# Redesigning a minibinder for a DUF2249 domain-containing protein, one variant at a time

The target is the DUF2249 domain-containing protein from a Trueperaceae bacterium.

Target sequence: MLRPDHIYIDMQSCVLCGVCEDLLPGALTHLERIEVTSAALDAMAACPTGAIRWSEGSSMQQQQLDVRTIIPRERHPLIFQTFDALGVGASFELINDHDPKPLYYQLQAERPGQLDWEYLEQGPEVWRVRVGRAA

The binder is an 85-residue minibinder, and it serves as the first template.

Starting binder sequence: SPYLSEEEFREIVEEVAEKLKRKLEREGILVITEEIMQELYDEIERQFRKRGFDPEEIDNKVYGEIEDAVVMRLLKFIERMRRRQ

Computed backbone of the complex, before any changes:
Amino acid sequence: MLRPDHIYIDMQSCVLCGVCEDLLPGALTHLERIEVTSAALDAMAACPTGAIRWSEGSSMQQQQLDVRTIIPRERHPLIFQTFDALGVGASFELINDHDPKPLYYQLQAERPGQLDWEYLEQGPEVWRVRVGRAA
Amino acid sequence: SPYLSEEEFREIVEEVAEKLKRKLEREGILVITEEIMQELYDEIERQFRKRGFDPEEIDNKVYGEIEDAVVMRLLKFIERMRRRQ
Repeated sequence: MLRPDHIYIDMQSCVLCGVCEDLLPGALTHLERIEVTSAALDAMAACPTGAIRWSEGSSMQQQQLDVRTIIPRERHPLIFQTFDALGVGASFELINDHDPKPLYYQLQAERPGQLDWEYLEQGPEVWRVRVGRAA
Repeated sequence: SPYLSEEEFREIVEEVAEKLKRKLEREGILVITEEIMQELYDEIERQFRKRGFDPEEIDNKVYGEIEDAVVMRLLKFIERMRRRQ
């Protein structure tokens, strides 16, 4: 199984406050490659210095969030947490088993003026969308 | 995975959407919050169980299509509520 995206802790920015360890036990042990989970995204959002960041990718897709194997009720919060963790100008690739068009409308309504949206693959089996933060 | 008839699909979507519309209207909610989404999932799964389905056995694509249909109805309902404000 390939995991296209991960997060890491930039130790030049980290002040060792421990907030991330409270939310994600083991974060400081695995600081170079942290799996993208809801707990990991909570830790990223809570970091006081913004030291927890998306890794820079290769020439391939850097930040992929494949939700096809994630149970439905966990998909929405994970997608929104991933979006909220983006810096301005950054993006991730959402990989879904159906057209995520309702998500487009939800992000527009809840994050007005912040959304860039580009279909990269439009089914019928696999739907890929570049989801970016414009502001 | 269990077969969900087209009639059952439509019934579940209608029941879930109507329950959540009543909550949105009663509480004046104009944005689909994460709390609303979790209630949406709870109600979808209740509707599955009511019809004898185990939610864990439902194809994720079918589940997602139900979720999408409900969300689109809620978004249209919210738009109508905003126009009446």

Every structure and every change in binding described here was computed; nothing was measured at the bench.

## V31->I and Q38->E

This variant carries two mutations, V31->I in a loop and Q38->E on helix 2. With both in place, predicted binding to the target is about the same as for the template. V31 rests against the target's E110, and I31 does too. Q38 hydrogen-bonds to the target's R73, at both its side chain and its backbone; E38 replaces those bonds with a salt bridge to R73. Nearby, the binder's E34 and Y41 lose their contacts with P77 and P72. One attraction may simply be traded for another. The template stays as it was.

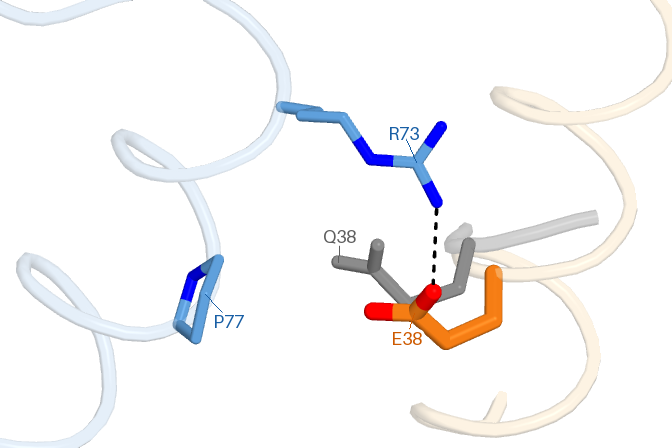
Q38->E beside the target's R73 and P77, with the old side chain in gray, the new one in orange and the target's residues in blue. The close-ups each come from a single predicted structure, whose polar contacts are dashed; only those that persist from model to model count as bonds in the text.

## T33->D

T33 sits in the loop before helix 2 and has no steady contact with the target. In the T33->D variant, the interaction with the target is predicted to be preserved, no better and no worse. D33 only grazes the target's E110. Both side chains are acidic, so closeness offers no attraction, but the contact is probably too faint to do much harm. The template is unchanged.

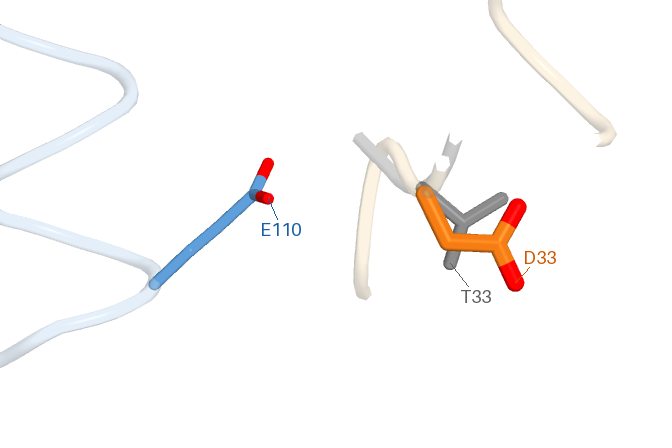
T33->D near the target's E110.

## Y41->F and V71->T

Here Y41->F on helix 2 is paired with V71->T on helix 3. If the binder is given both mutations, it will likely bind the target worse than the template does. The contact partners don't change: F41 still lies against the target's P72 and R73, and T71 still sits on P102 and Q106. What changes is polarity. Y41 loses its hydroxyl, while position 71 gains one where a plain hydrocarbon side chain had been. Either could plausibly cost something, and this variant can't say which does. Neither mutation is kept.

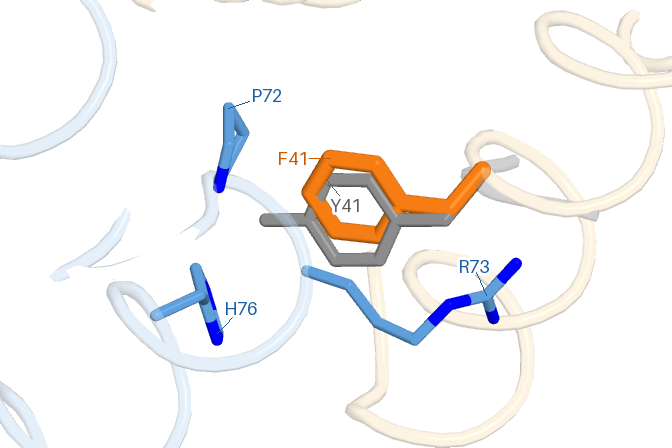
Y41->F against the target's P72, R73 and H76.

## G64->S

G64, on helix 3, has no side chain to offer and comes only lightly near the target's H98. Owing to G64->S, the complex is expected to stay intact, much as before. S64 reaches a little further, brushing P72 and R75 as well as H98, but none of these touches is firm. A small polar side chain at the edge of the contact seems to be tolerated without adding much. The template keeps its glycine.

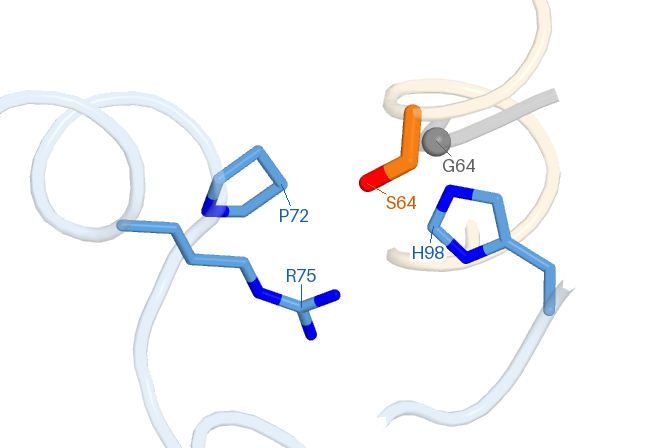
G64->S beside the target's P72, R75 and H98.

## I32->L and E65->L

This variant combines I32->L in the loop with E65->L on helix 3. With the pair in place, modelled binding to the target is stronger than for the template. L32 makes the same light contacts with the target's Q106 and E110 as I32 did. The clearer difference is at position 65, where E65 merely skims H98 and L65 settles against it. Y41 loses its contact with P72 along the way. A greasy side chain may suit the face of H98 better than a charged one, though the two mutations arrive together and can't be separated here. Both are carried forward into the new template.

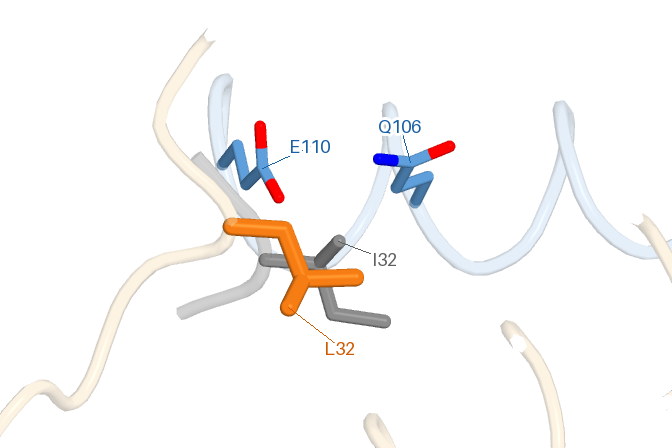
I32->L near the target's Q106 and E110.

## E25->R

E25 is on helix 1, away from the target. In the E25->R variant, the interaction with the target is predicted to be preserved, about as strong as the template's. This mutation reverses a charge, yet neither E25 nor R25 has any steady contact with the target. The likely reason for the small effect is distance: a charge this remote has little to act on. E25 stays.

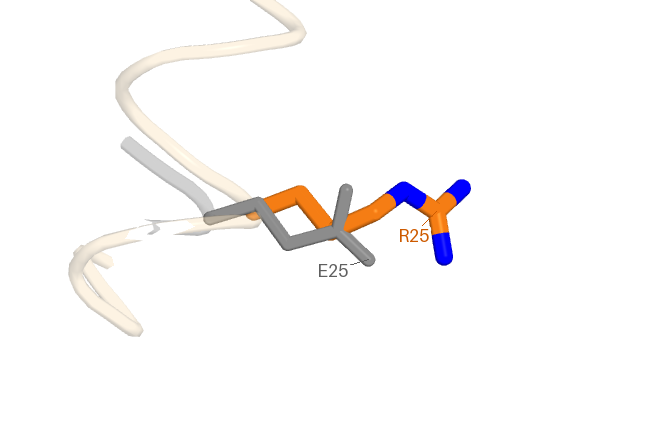
E25->R on helix 1, with no target residue close enough to be drawn.

## E34->P

E34 stands at the start of helix 2, where it hydrogen-bonds to the target's H76 and rests on P77. If the binder is given E34->P, it will likely bind the target better than the template does. That is surprising on the contacts alone. P34 has no steady contact with the target, and Q38 also loses its hydrogen bond to the backbone of R73, though it keeps the one to the side chain. The interface looks poorer on paper, and the contacts do not explain the predicted gain. The mutation is carried forward all the same.

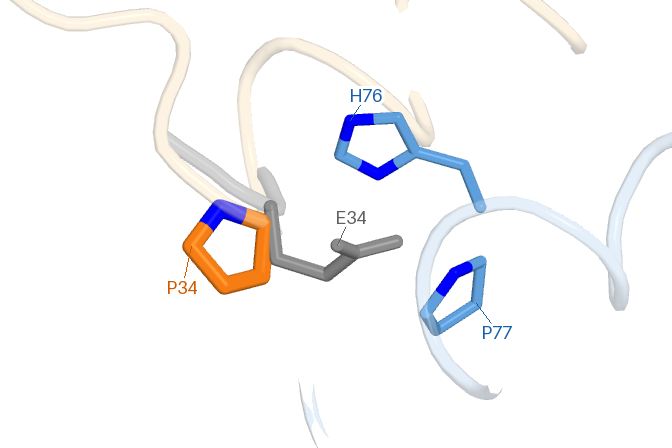
E34->P beside the target's H76 and P77.

## K61->T and R82->W

Both mutations are on helix 3: K61->T near its start and R82->W near its far end. Owing to the pair, the complex is expected to weaken greatly relative to the template. K61 lies against the target's D97; T61 is shorter and uncharged, but makes a hydrogen bond to that same residue. R82 only grazes A109, and W82 loses even that. One possible reason is the loss of a positive charge beside the acidic D97, which a single hydrogen bond may not repay. The share owed to R82->W is unknown. The template keeps K61 and R82.

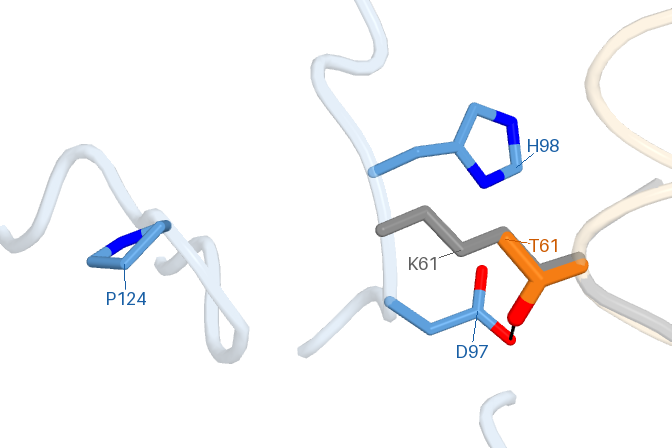
K61->T near the target's D97, H98 and P124.

## D68->Q

D68, on helix 3, hydrogen-bonds to the target's H98 and also rests on P102. With D68->Q in place, computed binding to the target is far weaker than for the template. Q68 still touches H98 and P102, but the hydrogen bond is gone. Elsewhere, Y41 regains P72, while L32 loses both its contact with Q106 and its backbone hydrogen bond to E110. The glutamine is longer and carries no charge, so it may be a poor stand-in for a compact acid next to a histidine. Because this mutation comes alone, the predicted loss can be put down to it. D68 stays.

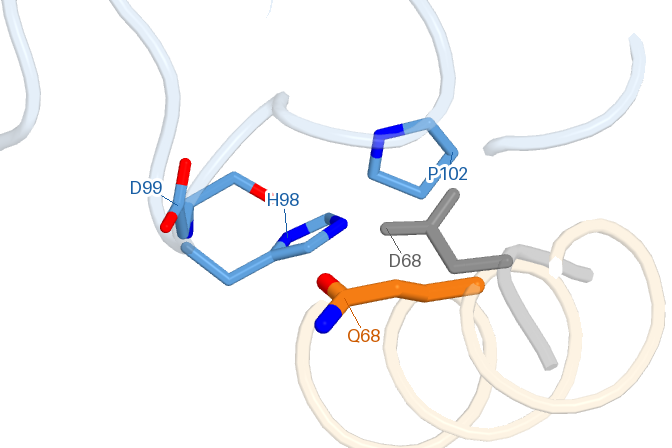
D68->Q beside the target's H98, D99 and P102.

## Y41->R and M72->L

This variant puts Y41->R on helix 2 together with M72->L on helix 3. In it, the interaction with the target is predicted to be weakened severely compared with the template. R41 looks busy: it touches the target's R73 and P77 and hydrogen-bonds to the backbone of R73. Yet Q38 loses its own hydrogen bond to R73. L72 keeps M72's contacts with P102 and Y105. Bringing a positive charge up to the positive R73 is a plausible cause, but the part played by M72->L isn't isolated. Neither mutation is kept.

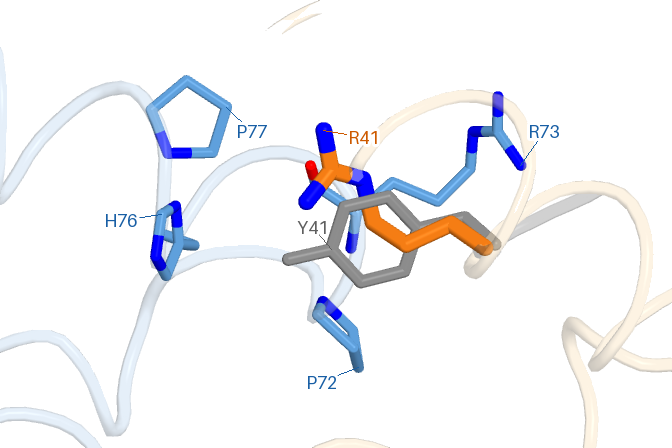
Y41->R near the target's P72, R73, H76 and P77.

## L65->E

This mutation restores the starting design's glutamate at position 65, on helix 3, leaving the rest of the template alone. If the binder is given L65->E, it will likely bind the target worse. Both L65 and E65 rest against the target's H98, so the list of contacts doesn't separate them. Polarity may: a hydrocarbon side chain can sit at this contact without giving up water, while a charged one pays for it. The variant also isolates position 65, supporting leucine there in the present template. L65 stays.

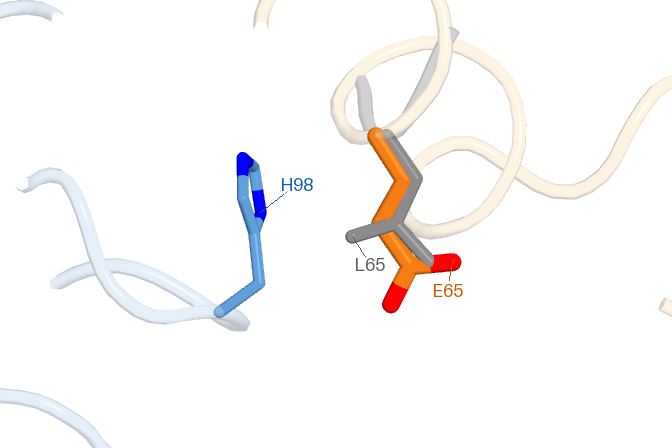
L65->E against the target's H98.

## N60->E and G64->S

Two neighbors on helix 3 change here, N60->E and G64->S. Owing to them, the complex is expected to weaken relative to the template. The contacts suggest the opposite. E60 keeps N60's place against the target's P72 and adds a salt bridge to R75, S64 hydrogen-bonds to R75, and K61 gains a hydrogen bond to the backbone of D97. More polar contacts, then, but poorer predicted binding. Perhaps the cost of drying those polar groups outweighs what they earn. G64->S made little difference on its own in the earlier template, which points toward N60->E without proving it. Neither is adopted.

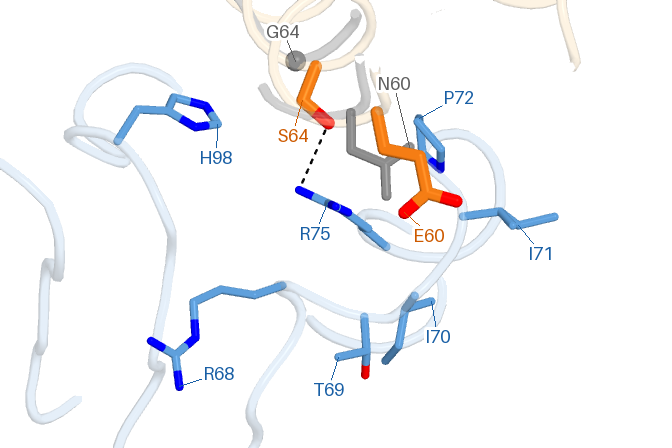
N60->E and G64->S beside the target's P72, R75 and H98.

## V31->D and E67->N

The loop mutation V31->D is joined by E67->N on helix 3. With both in place, predicted binding to the target is far weaker than for the template. V31 lies against the target's E110. D31 remains there, but now sets one negative charge beside another. E67 makes only passing contact with P72 and H76, and N67 makes none that lasts. Repulsion between D31 and E110 is the readiest explanation, although E67->N may contribute. The template keeps V31 and E67.

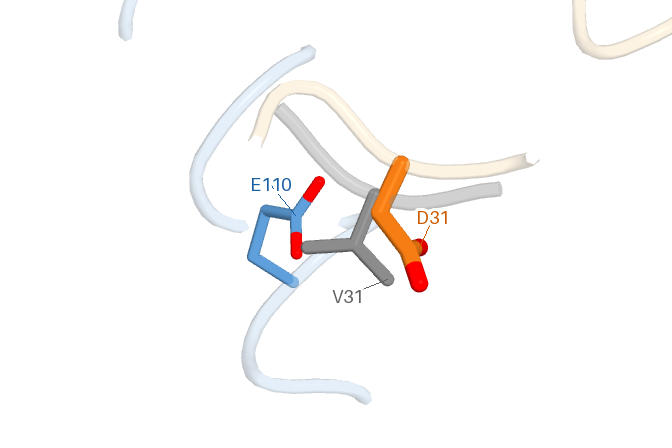
V31->D facing the target's E110.

## Q38->E and N60->A

Q38->E on helix 2 returns, this time with N60->A on helix 3. In this variant, the interaction with the target is predicted to be strengthened relative to the template. E38 exchanges Q38's hydrogen bond to the target's R73 for a salt bridge. A60 still rests on P72, now with a small nonpolar side chain. E45 also settles against R73, and K61 against H98. Matching an acid to R73 and a nonpolar group to P72 is sensible chemistry, but the predicted gain belongs to the pair: Q38->E alongside V31->I changed little in the starting design. Both mutations are carried forward.

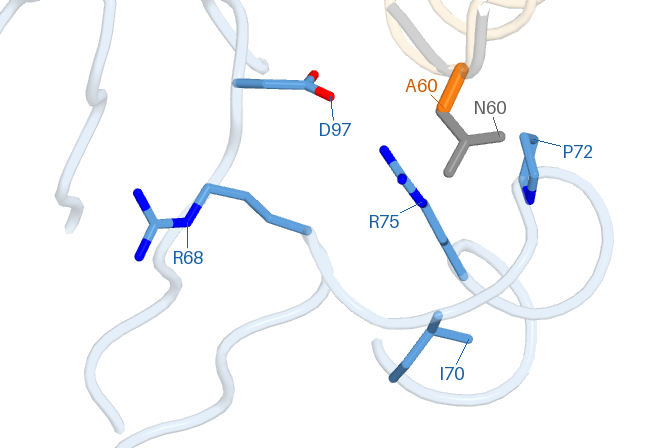
N60->A beside the target's P72, R75 and D97.

## E38->F and K61->N

Position 38 changes again, E38->F, along with K61->N on helix 3. If the binder is given both, it will likely bind the target much worse than the template does. E38 forms a salt bridge with the target's R73; F38 just skims R73 and P77. K61 touches D97 and H98, and N61 keeps only D97. Each mutation removes a charge that sits near an opposite one on the target, which probably hurts, though the two losses can't be weighed separately. E38 and K61 stay.

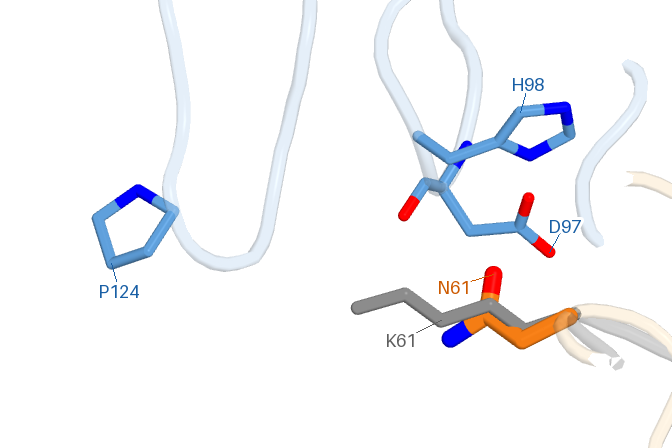
K61->N near the target's D97, H98 and P124.

## T33->D and G64->S

Two mutations seen before, T33->D in the loop and G64->S on helix 3, are now combined. Owing to them, the complex is expected to stay intact, with predicted binding about the same as the template's. D33 has no steady contact with the target, just like T33. S64 lightly meets P72, R75 and H98, where G64 comes near H98 alone. K61 loses its contact with H98, with no clear penalty. Both positions seem too marginal for a small polar change to matter. The template is unchanged.

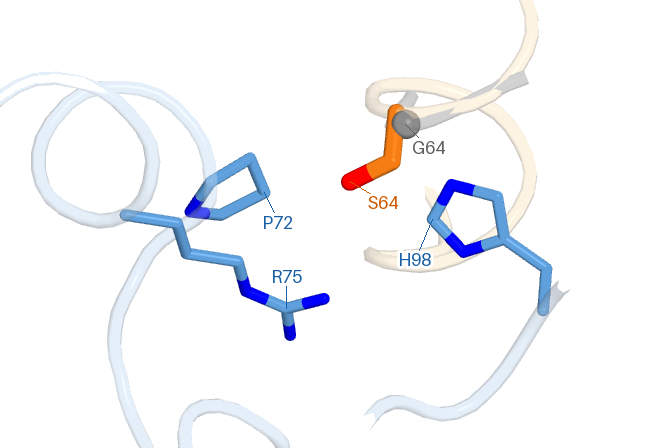
G64->S beside the target's P72, R75 and H98.

## V31->A and M72->S

Both mutations here shorten a side chain: V31->A in the loop and M72->S on helix 3. With them in place, modelled binding to the target is far weaker than for the template. V31 rests on the target's E110, while A31 hardly reaches it. M72 covers P102 and Y105; S72 has only a slight touch on P102 and loses Y105. Less nonpolar surface in contact is the likely reason, with the split between the two positions unknown. V31 and M72 are retained.

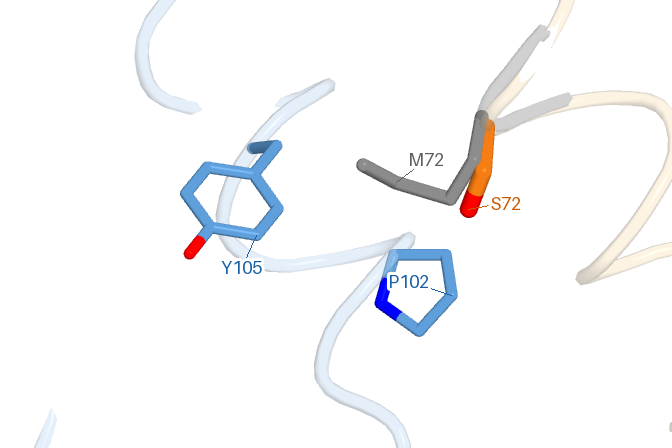
M72->S near the target's P102 and Y105.

## V31->R and I58->V

The loop mutation V31->R comes with I58->V, in the loop before helix 3. In this variant, the interaction with the target is predicted to be preserved, at about the template's strength. R31 rests against the acidic E110 as V31 does, but also lies close to the target's R111, which shares its positive charge. The attraction and the repulsion may roughly cancel. Position 58 has no steady contact with the target either way. The template keeps V31 and I58.

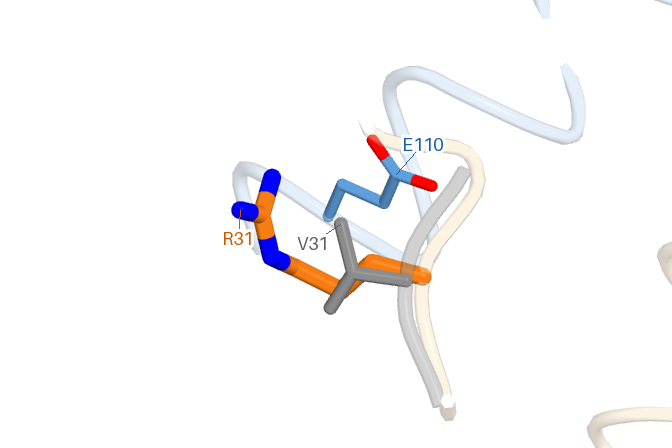
V31->R beside the target's E110.

## The best design

The best design overall is the template that emerged from Q38->E and N60->A. It differs from the starting binder by I32->L, E34->P, Q38->E, N60->A and E65->L, and its predicted binding is far stronger than the start's.

Final binder sequence: SPYLSEEEFREIVEEVAEKLKRKLEREGILVLTPEIMEELYDEIERQFRKRGFDPEEIDAKVYGLIEDAVVMRLLKFIERMRRRQ

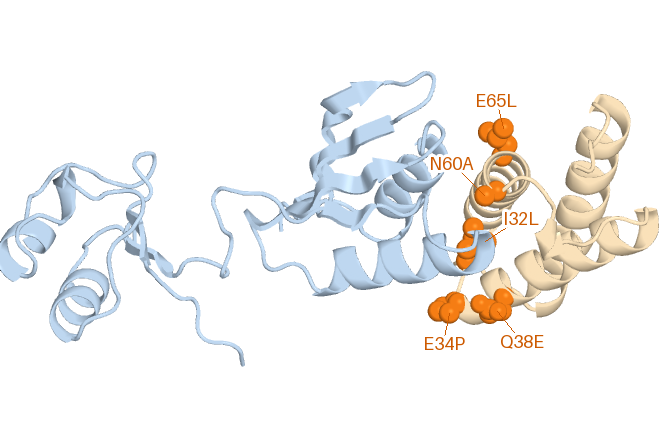
The whole final complex, with the target in pale blue, the binder in pale orange and the side chains that differ from the start as orange spheres.

## What this target wants from a binder

The predictions favor acids on helix 2 facing the target's R73. E38, D42 and E45 all form salt bridges with it in the final design, although D42 and E45 were never varied. Y41 belongs beside them: phenylalanine and arginine both accompany predicted losses there, each with a second mutation. An added positive charge near R73 looks like something to avoid.

On helix 3, the clearest evidence is for D68, whose hydrogen bond to H98 is not replaced by glutamine, and for L65, which is predicted to outperform glutamate against the same histidine. K61, near D97 and H98, appears to want its positive charge, since both variants that remove it are predicted to fall far behind, though it is never changed alone. Position 60 seems to prefer something small and nonpolar against P72, and a salt bridge to R75 is no guarantee of a better prediction.

M72 suits P102 and Y105 as a long nonpolar side chain; serine and even leucine appear in variants predicted to be much weaker, again in company. M37, Y63 and L75 also make contacts in the final model, but remain untested. In the loop, position 31 tolerates isoleucine or arginine, while aspartate and alanine accompany large predicted losses, so the predictions favor keeping some bulk and avoiding an acid near E110.

Proline at position 34 is favored for reasons the contacts don't reveal. Positions 25, 33 and 64 offer little leverage in the changes tried. The broader lesson is to match charge and polarity to each patch of the target, and not to assume that a longer list of contacts means a better predicted binder.